# Antibody substitutions against an Rv0428c-like SH3 domain

A small domain built mainly of β-strands poses a mixed chemical problem: nonpolar side chains lie among charged ones and exposed backbone, and a binder must cover the former without leaving buried polar groups unpaired. The target here is a histone acetyltransferase Rv0428c-like SH3 domain-containing protein from Actinomycetes, and the binder is an antibody Fv. All structures and binding effects described come from computational prediction, not laboratory measurement.

Target sequence: MGNAGWATWPVGSRVVVRYRIPGGVTDALGVVLRVDASGVEIATKRGPVAVPGELITHAKLVPPAPVRRPRHPDPTEPGGPA

Starting Fv: VH: QVQLQESGPGLVKPSETLSLTCTVSGFSISKQMWHWVRQAPGKGLEWLGVIIGSGSNYYNTPFTSRLTISVDTSKNQFSLKLSSVTAADTAVYYCARSLFGALDHWGQGTLVTVSS VL: EIVLTQSPDFQSVTPKEKVTITCRASQSVYKTLHWYQQKPDQSPKLLIKHASTLESGIPSRFSGSGSGTDFTLTINSLEAEDAATYYCQQYLGELLTFGQGTKLEIK

The predicted pose of the binder on its target:
């Protein structure tokens, strides 16, 4: 039960949020744009997402992105659209 | 007070690129999620896409091949380009802000007509 | 894609009557459903957010209810100025969609 902690995240925090969607759950990994009791908005590499707080199943601060080097990308973290 | 204002040419020839800019005042564009929405005459609202200050964006599925949304944080503006336009792209174009999924601020809208 | 279907498409209404507009989502959107009013030649205006929260400055005769797939906008005592087109909207995850709209006209 980590959901209560996300409501106090500072803007700019790097986070991962797992939330319910039709048919299952999905993850949003990125930087907090906005947060309050109703939810969190996250800038992800795939694009920005708005996550309703009532749908969050897991939420965690994550370490800063590593410096440039060969990487082990998170399978759920695609490159940003454009 | 957040205000949004669309600007750009009101007439575009078929096959050319429609280009619009939204100027935001009263708030920094880097803090929120910004949208383009259009409405063909007599029709409903159609979402085009979203962008944030970093340039991260997402487009509605029918527009992924023709649409570019971009941001210029130094001018507090974001922009729309829609390539290869046809008469079906004639619409009032709105810029809007969302907060937690709701579009709480809208520009006044600008009509763009696609005609020879 | 989550499709929002409004009912009715059009309604002719009498002032002071109660008006109910529905929005049905093709998949659950929980409470992430918002309502807009658009008067002729004007931009849409947010009325209700998150199914039931009235936006600041909106008259209390407007209310919203529902969760999951079935949502209702109610105008409890219609005023002439409420003649407009009403849209529901969801934004769960990456795609934002609108309902097709419900036009209210005054008799």
């Amino acid at each position: 039960m980590g959901n209560a902690g996300w409501a106090t995240w500072p803007v700019g925090s790097r986070v991962v949020v797992r939330y319910r969607i039709p048919g299952g759950v999905t993850d949003a990994l990125g930087v907090v744009l906005r947060v309050d009791a109703s939810g969190v908005e996250i800038a992800t590499k795939r694009g920005p997402v708005a996550v309703p707080g009532e749908l969050i199943t897991h939420a965690k601060l994550v370490p800063p992105a590593p410096v440039r080097r060969p990487r082990h990308p998170d399978p759920t973290e695609p490159g940003g659209p454009a | 007070q957040v205000q949004l204002q669309e600007s750009g040419p009101g007439l575009v020839k078929p096959s050319e690129t429609l280009s619009l800019t939204c100027t935001v005042s009263g708030f920094s564009i880097s803090k929120q999620m910004w949208h383009w929405v259009r409405q063909a005459p007599g029709k409903g609202l159609e979402w085009l896409g979203v962008i944030i200050g970093s340039g991260s964006n997402y487009y509605n599925t029918p527009f992924t091949s023709r649409l570019t949304i971009s941001v210029d944080t130094s001018k507090n503006q974001f922009s729309l380009k829609l390539s290869s336009v046809t008469a079906a792209d004639t619409a009032v174009y709105y810029c809007a802000r969302s907060l937690f999924g709701a579009l709480d601020h809208w520009g006044q809208g600008t009509l763009v007509t696609v005609s020879s | 894609e989550i499709v929002l279907t409004q009912s009715p498409d059009f309604q002719s209404v009498t002032p002071k009557e109660k008006v109910t507009i529905t929005c049905r989502a093709s998949q659950s959107v929980y409470k992430t459903l918002h309502w807009y009013q658009q008067k002729p030649d004007q931009s849409p205006k947010l009325l209700i957010k998150h199914a039931s929260t009235l936006e600041s400055g909106i008259p209390s005769r407007f209310s919203g209810s529902g969760s999951g797939t079935d949502f209702t906008l109610t105008i409890n005592s219609l005023e002439a100025e409420d003649a407009a087109t009403y849209y529901c909207q969801q934004y769960l995850g990456e795609l934002l969609t609108f309902g097709q709209g419900t036009k209210l006209e005054i008799k």

Numbering is sequential along each chain, and binder residues are always labelled heavy or light. Each trial is compared with the parent sequence, meaning the best design up to that point.

## CDR-L1 and CDR-H3

Trial 1 changes light tyrosine 30 to tryptophan and light lysine 31 to glycine, both in CDR-L1. Their original contacts are unknown because the starting Fv cannot be placed reliably on the target. Engineered into the parent sequence, the pair leaves predicted binding about the same and is not kept. Placement remains uncertain, so there are no contacts to interpret.

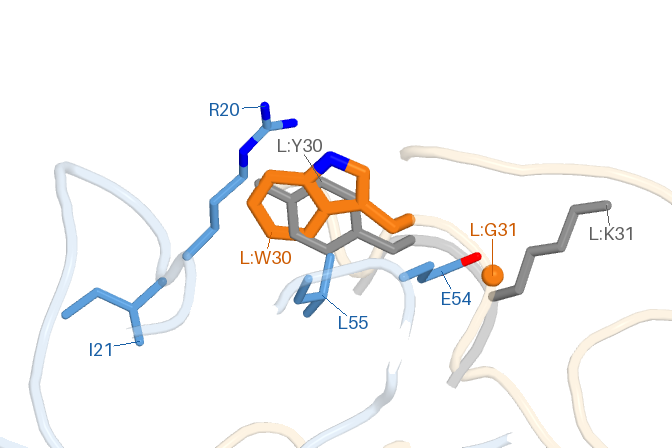
Light tyrosine 30 to tryptophan and lysine 31 to glycine, with old side chains gray, new ones orange, and target Arg20, Ile21, Glu54 and Leu55 blue. Throughout, dashed lines are the polar contacts of just the one model drawn; the discussion ignores those that don't recur across predictions.

Trial 2 changes heavy leucine 99 to glutamine in CDR-H3 and light tyrosine 30 to glycine, again without known starting contacts. With these substitutions, the predicted verdict is improvement, and both enter the parent sequence. A defined complex emerges in which heavy Gln99 hydrogen-bonds to target Arg34 and light Gly30 grazes target Glu54 and Leu55. The amide offers arginine a partner that leucine cannot, and glycine may relieve crowding, but their contributions are not separated.

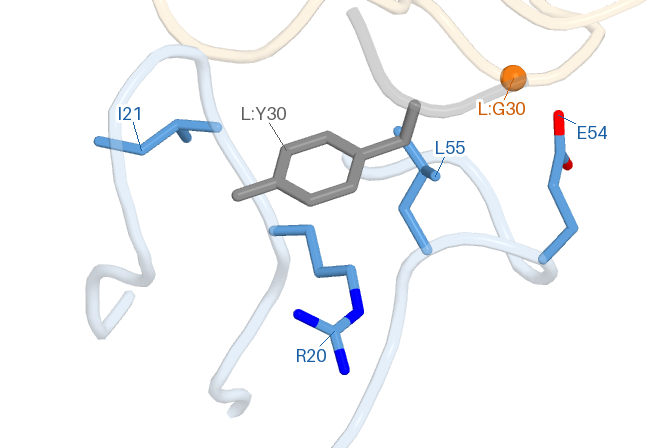
Light tyrosine 30 to glycine, beside target Arg20, Ile21, Glu54 and Leu55.

## CDR-H2 and the light-chain contacts at target Ala50 and Pro52

Trial 3 changes heavy serine 54 to histidine in CDR-H2 and light glycine 93 to asparagine in CDR-L3. The serine has no consistent partner, while the glycine forms a backbone-to-backbone hydrogen bond with target Ala50. Once both are introduced, the Fv becomes a far weaker predicted binder, with no dependable orientation. Asparagine may disturb the backbone pairing, although histidine could also contribute.

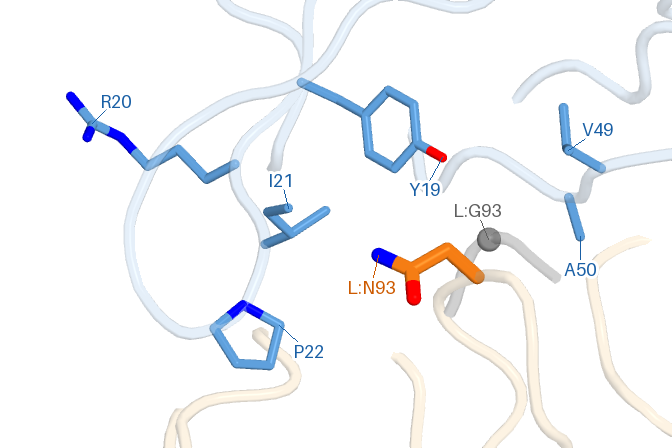
Light glycine 93 to asparagine, overlaid on the parent complex near target Tyr19, Ile21, Val49 and Ala50.

Trial 4 changes heavy serine 54 to isoleucine and light threonine 32 to glutamate. This CDR-L1 threonine rests against target Pro52. According to the prediction, the variant binds far worse than the parent sequence, and its position is unresolved. A carboxylate plausibly suits the nonpolar proline ring poorly, though its effect is not isolated.

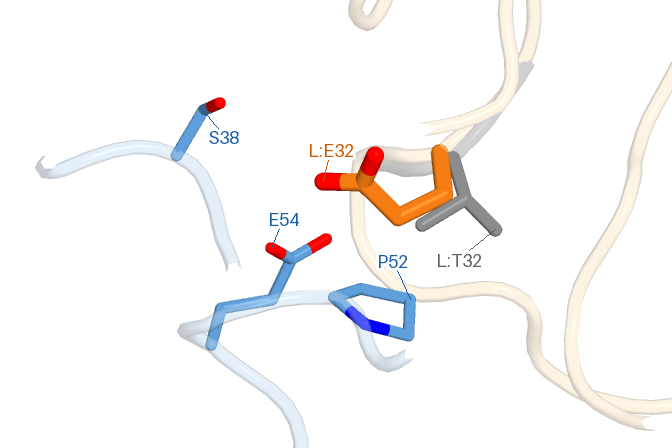
Light threonine 32 to glutamate, overlaid on the parent complex near target Ser38, Pro52 and Glu54.

## The strands around target Arg34 and Glu41

Trial 5 changes only heavy glutamine 32 to tyrosine, at a CDR-H1 position lying against target Arg34. Predicted binding moves sharply upward, and the substitution is carried forward. Tyrosine meets the same arginine, while heavy Phe100 gains packing against target Glu41. An aromatic face probably supports the flat, cationic guanidinium group better than a flexible glutamine does, and may help seat CDR-H3.

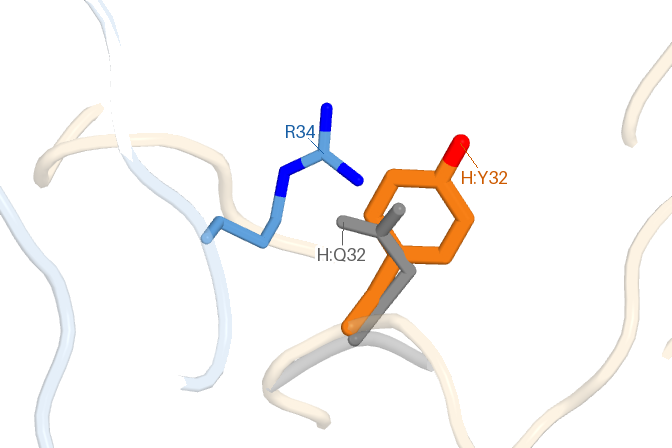
Heavy glutamine 32 to tyrosine, beside target Arg34.

Trial 6 changes heavy isoleucine 52 to asparagine and heavy phenylalanine 100 to leucine. The CDR-H2 isoleucine contacts target Leu33, Ala43 and Pro48. The CDR-H3 phenylalanine covers target Arg34, Val35, Asp36, Gly39 and Glu41, with a backbone hydrogen bond to the last. Built into the parent sequence, the pair greatly loosens modelled binding, and no reliable complex remains. Added polarity at a nonpolar patch and loss of a broad ring are both plausible causes.

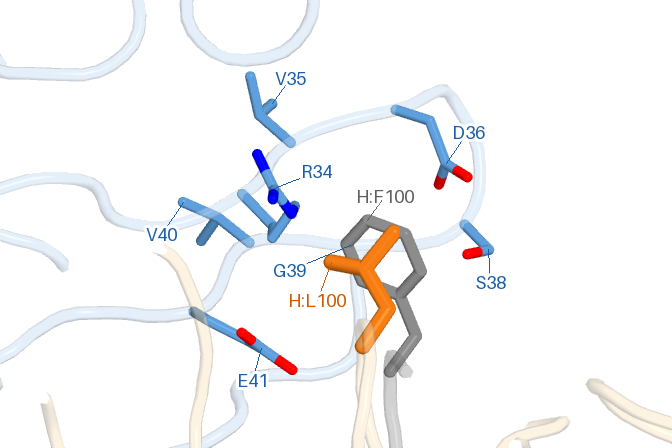
Heavy phenylalanine 100 to leucine, near target Arg34, Asp36, Gly39 and Glu41.

Trial 7 changes heavy tyrosine 32 to aspartate and, in CDR-L1, light glutamine 27 to isoleucine. The original residues lie against target Arg34 and Pro22, respectively. If both are introduced, the computed verdict is severe impairment. Isoleucine keeps the proline contact and aspartate forms a salt bridge with the arginine, but heavy Gln99 loses its hydrogen bond and heavy Phe100 its packing on target Glu41. Charge pairing appears to be a poor replacement for the arrangement that tyrosine supports, although the light-chain change may share responsibility.

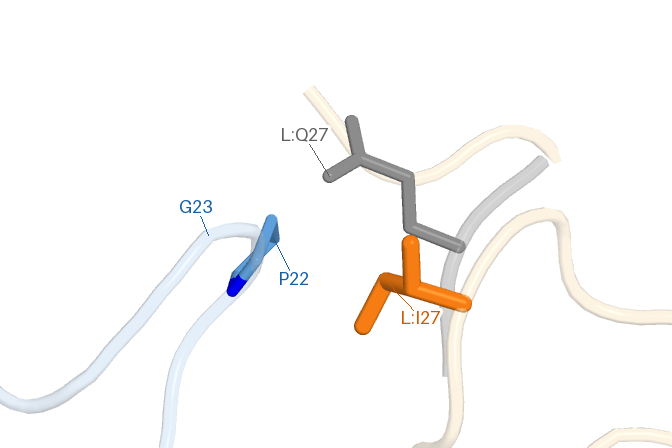
Light glutamine 27 to isoleucine, beside target Pro22 and Gly23.

## The surface around target Pro48 and Tyr19

Trial 8 changes heavy asparagine 57 to glutamine, at a CDR-H2 position that only skims target Arg46, Gly47 and Pro48. Once this is introduced, the Fv is expected to be a much weaker binder. Glutamine skims the same residues, so the contacts do not explain why an extra methylene costs so much.

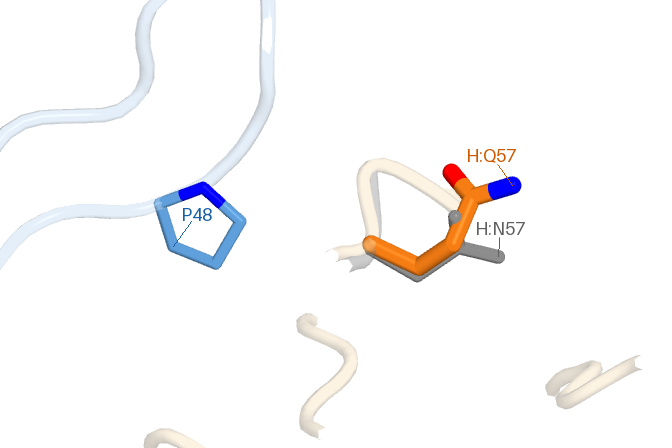
Heavy asparagine 57 to glutamine, beside target Pro48.

Trial 9 changes light leucine 92 to phenylalanine in CDR-L3, where leucine nestles against target Tyr19, Pro52 and Leu55. The prediction has this variant binding far worse than the parent sequence. The ring retains those partners and reaches target Ile21, while light Ile2 loses contact with target Pro22. The larger, flatter side chain may fit less well despite its longer reach.

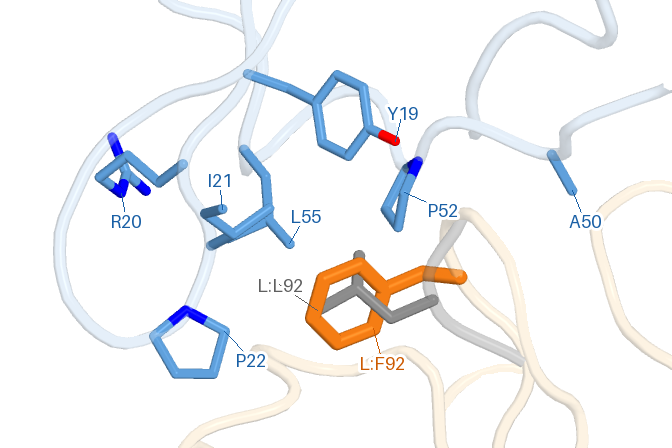
Light leucine 92 to phenylalanine, among target Tyr19, Ile21, Pro52 and Leu55.

## CDR-L3 and its neighbouring loops

Trial 10 changes heavy phenylalanine 100 to tryptophan and light glycine 93 to methionine, altering the ring beside target Arg34 and Glu41 and the backbone partner of target Ala50. The direction of predicted binding is steeply downward. Tryptophan keeps the backbone bond to target Glu41 but leaves target Val35 and Asp36. Methionine loses the glycine's hydrogen bond and merely brushes target Tyr19, Pro48 and Val49. The Fv shifts, bringing heavy Tyr58 onto target Thr44, Arg46 and Gly47 while heavy Met33, heavy Ile52 and light Ile2 lose packing contacts. Added bulk at either position may drive this displacement.

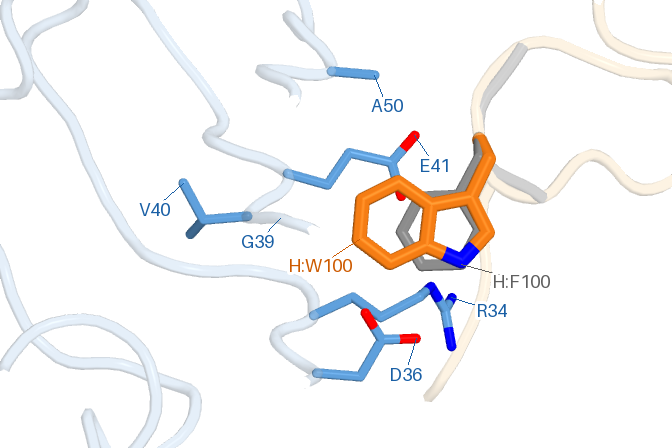
Heavy phenylalanine 100 to tryptophan, with the parent overlaid on the variant complex, near target Arg34, Gly39, Val40 and Glu41.

Trial 11 changes light glycine 30 to glutamine and light glycine 93 to tryptophan. The first lies at the fringe of target Glu54 and Leu55, and the second pairs with target Ala50. Engineered into the parent sequence, these substitutions greatly weaken predicted binding and leave the docking uncertain. Either larger side chain could crowd the interface or reshape its loop.

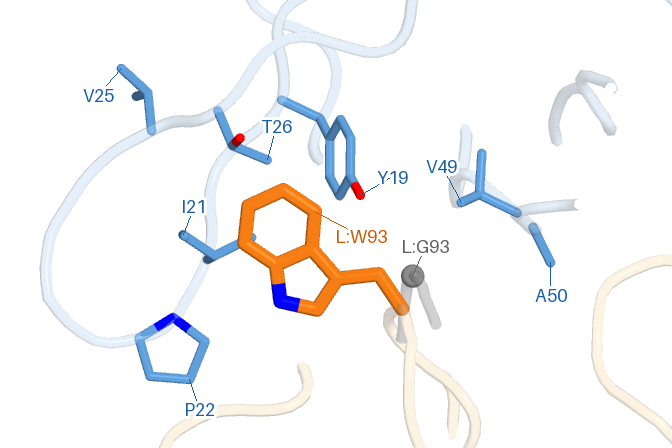
Light glycine 93 to tryptophan, overlaid on the parent complex near target Tyr19, Ile21, Pro22 and Ala50.

Trial 12 changes heavy asparagine 57 to leucine, at the margin of target Arg46 to Pro48, and light threonine 32 to valine, against target Pro52. With both in place, the modelled verdict is a large impairment, and no trustworthy arrangement results. Valine preserves threonine's shape but lacks its hydroxyl, which may matter. However, trial 8 suggests that replacing heavy Asn57 could suffice.

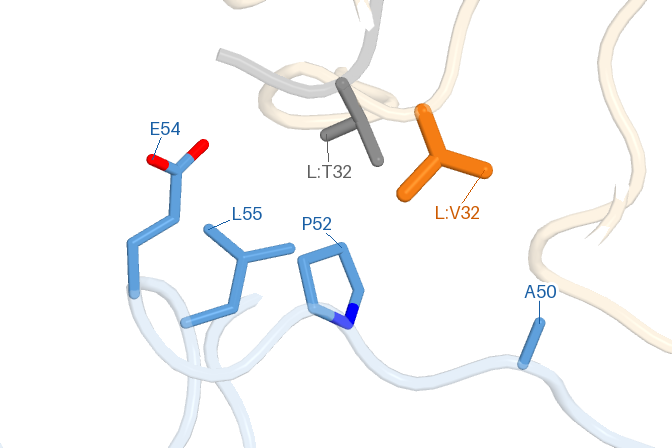
Light threonine 32 to valine, near target Ala50, Pro52, Glu54 and Leu55.

Trial 13 changes light threonine 32 to glycine and light glycine 93 to glutamate, at the contacts with target Pro52 and Ala50, respectively. Once they are introduced, the Fv becomes a far weaker binder in the model, with no settled position. Glycine probably forfeits the proline packing, while glutamate would bring charge to a largely nonpolar surface.

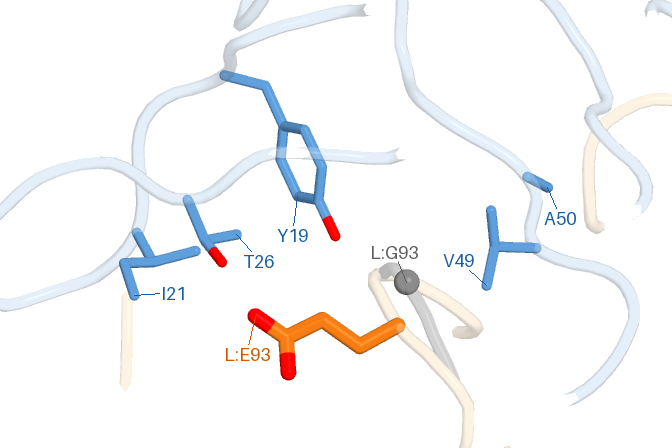
Light glycine 93 to glutamate, near target Tyr19, Ile21, Val49 and Ala50.

Trial 14 changes heavy serine 56 to asparagine and light threonine 32 to glutamate. The CDR-H2 serine makes glancing contact with target Thr44, Gly47 and Pro48, and the threonine meets target Pro52. By the prediction, the variant binds far worse than the parent sequence and cannot be positioned with confidence. The resemblance to trial 4 implicates the shared glutamate, although neither trial tests it alone.

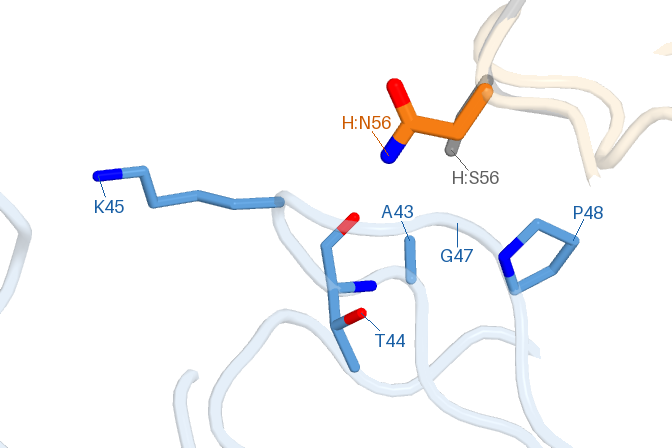
Heavy serine 56 to asparagine, overlaid on the parent complex near target Thr44, Lys45, Gly47 and Pro48.

Trial 15 changes heavy tyrosine 58 to serine and light glycine 93 to leucine. The CDR-H2 tyrosine just reaches target Arg46 and Pro48, while the glycine bonds to the backbone of target Ala50. Predicted binding moves upward, and both substitutions are kept. Leucine trades that hydrogen bond for packing on target Ile21 and Pro22, and light Ile2 leaves the proline. Serine grazes target Pro48, and heavy Phe100 gains contact with target Ser38. Glycine is therefore dispensable here: a branched nonpolar side chain may repay the lost bond, though the smaller heavy Ser58 may also help.

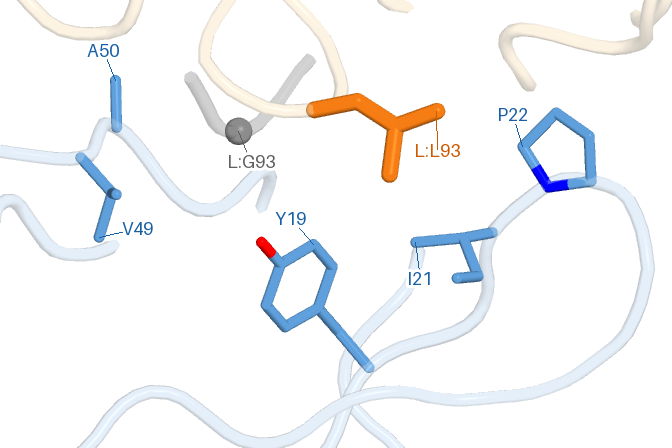
Light glycine 93 to leucine, near target Tyr19, Ile21, Pro22 and Ala50.

## The whole interface

The best design is that of trial 15, with far better predicted binding than the start. It carries heavy Tyr32, Ser58 and Gln99 together with light Gly30 and Leu93.

Final Fv: VH: QVQLQESGPGLVKPSETLSLTCTVSGFSISKYMWHWVRQAPGKGLEWLGVIIGSGSNSYNTPFTSRLTISVDTSKNQFSLKLSSVTAADTAVYYCARSQFGALDHWGQGTLVTVSS VL: EIVLTQSPDFQSVTPKEKVTITCRASQSVGKTLHWYQQKPDQSPKLLIKHASTLESGIPSRFSGSGSGTDFTLTINSLEAEDAATYYCQQYLLELLTFGQGTKLEIK

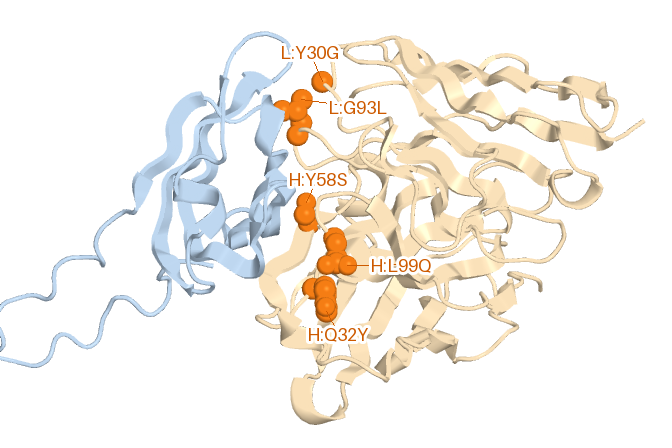
The final complex, with the target pale blue, the binder pale orange and side chains that differ from the start as orange spheres.

The predictions favor aromatic packing and neutral hydrogen bonding around target Arg34, supplied by heavy Tyr32, Gln99 and Phe100. Only the tyrosine's benefit is isolated by a single substitution. Nonpolar heavy Met33, Val50 and Ile52 cover the region around target Pro48. The favored light chain places Leu92 and Leu93 on the patch formed by target Tyr19, Ile21, Pro22 and Leu55, with light Thr32 against target Pro52 and a small residue at light position 30. Light Lys31 adds a backbone hydrogen bond to target Glu54, and light Glu94 a salt bridge to target Arg46.

The predictions disfavor lengthening heavy Asn57 to glutamine or enlarging light Leu92 to phenylalanine. Less directly, the paired substitutions argue against resizing heavy Phe100, making heavy Ile52 polar, or placing acidic residues at heavy position 32 or light positions 32 and 93. At this site, close fit appears to matter more than added bulk or charge.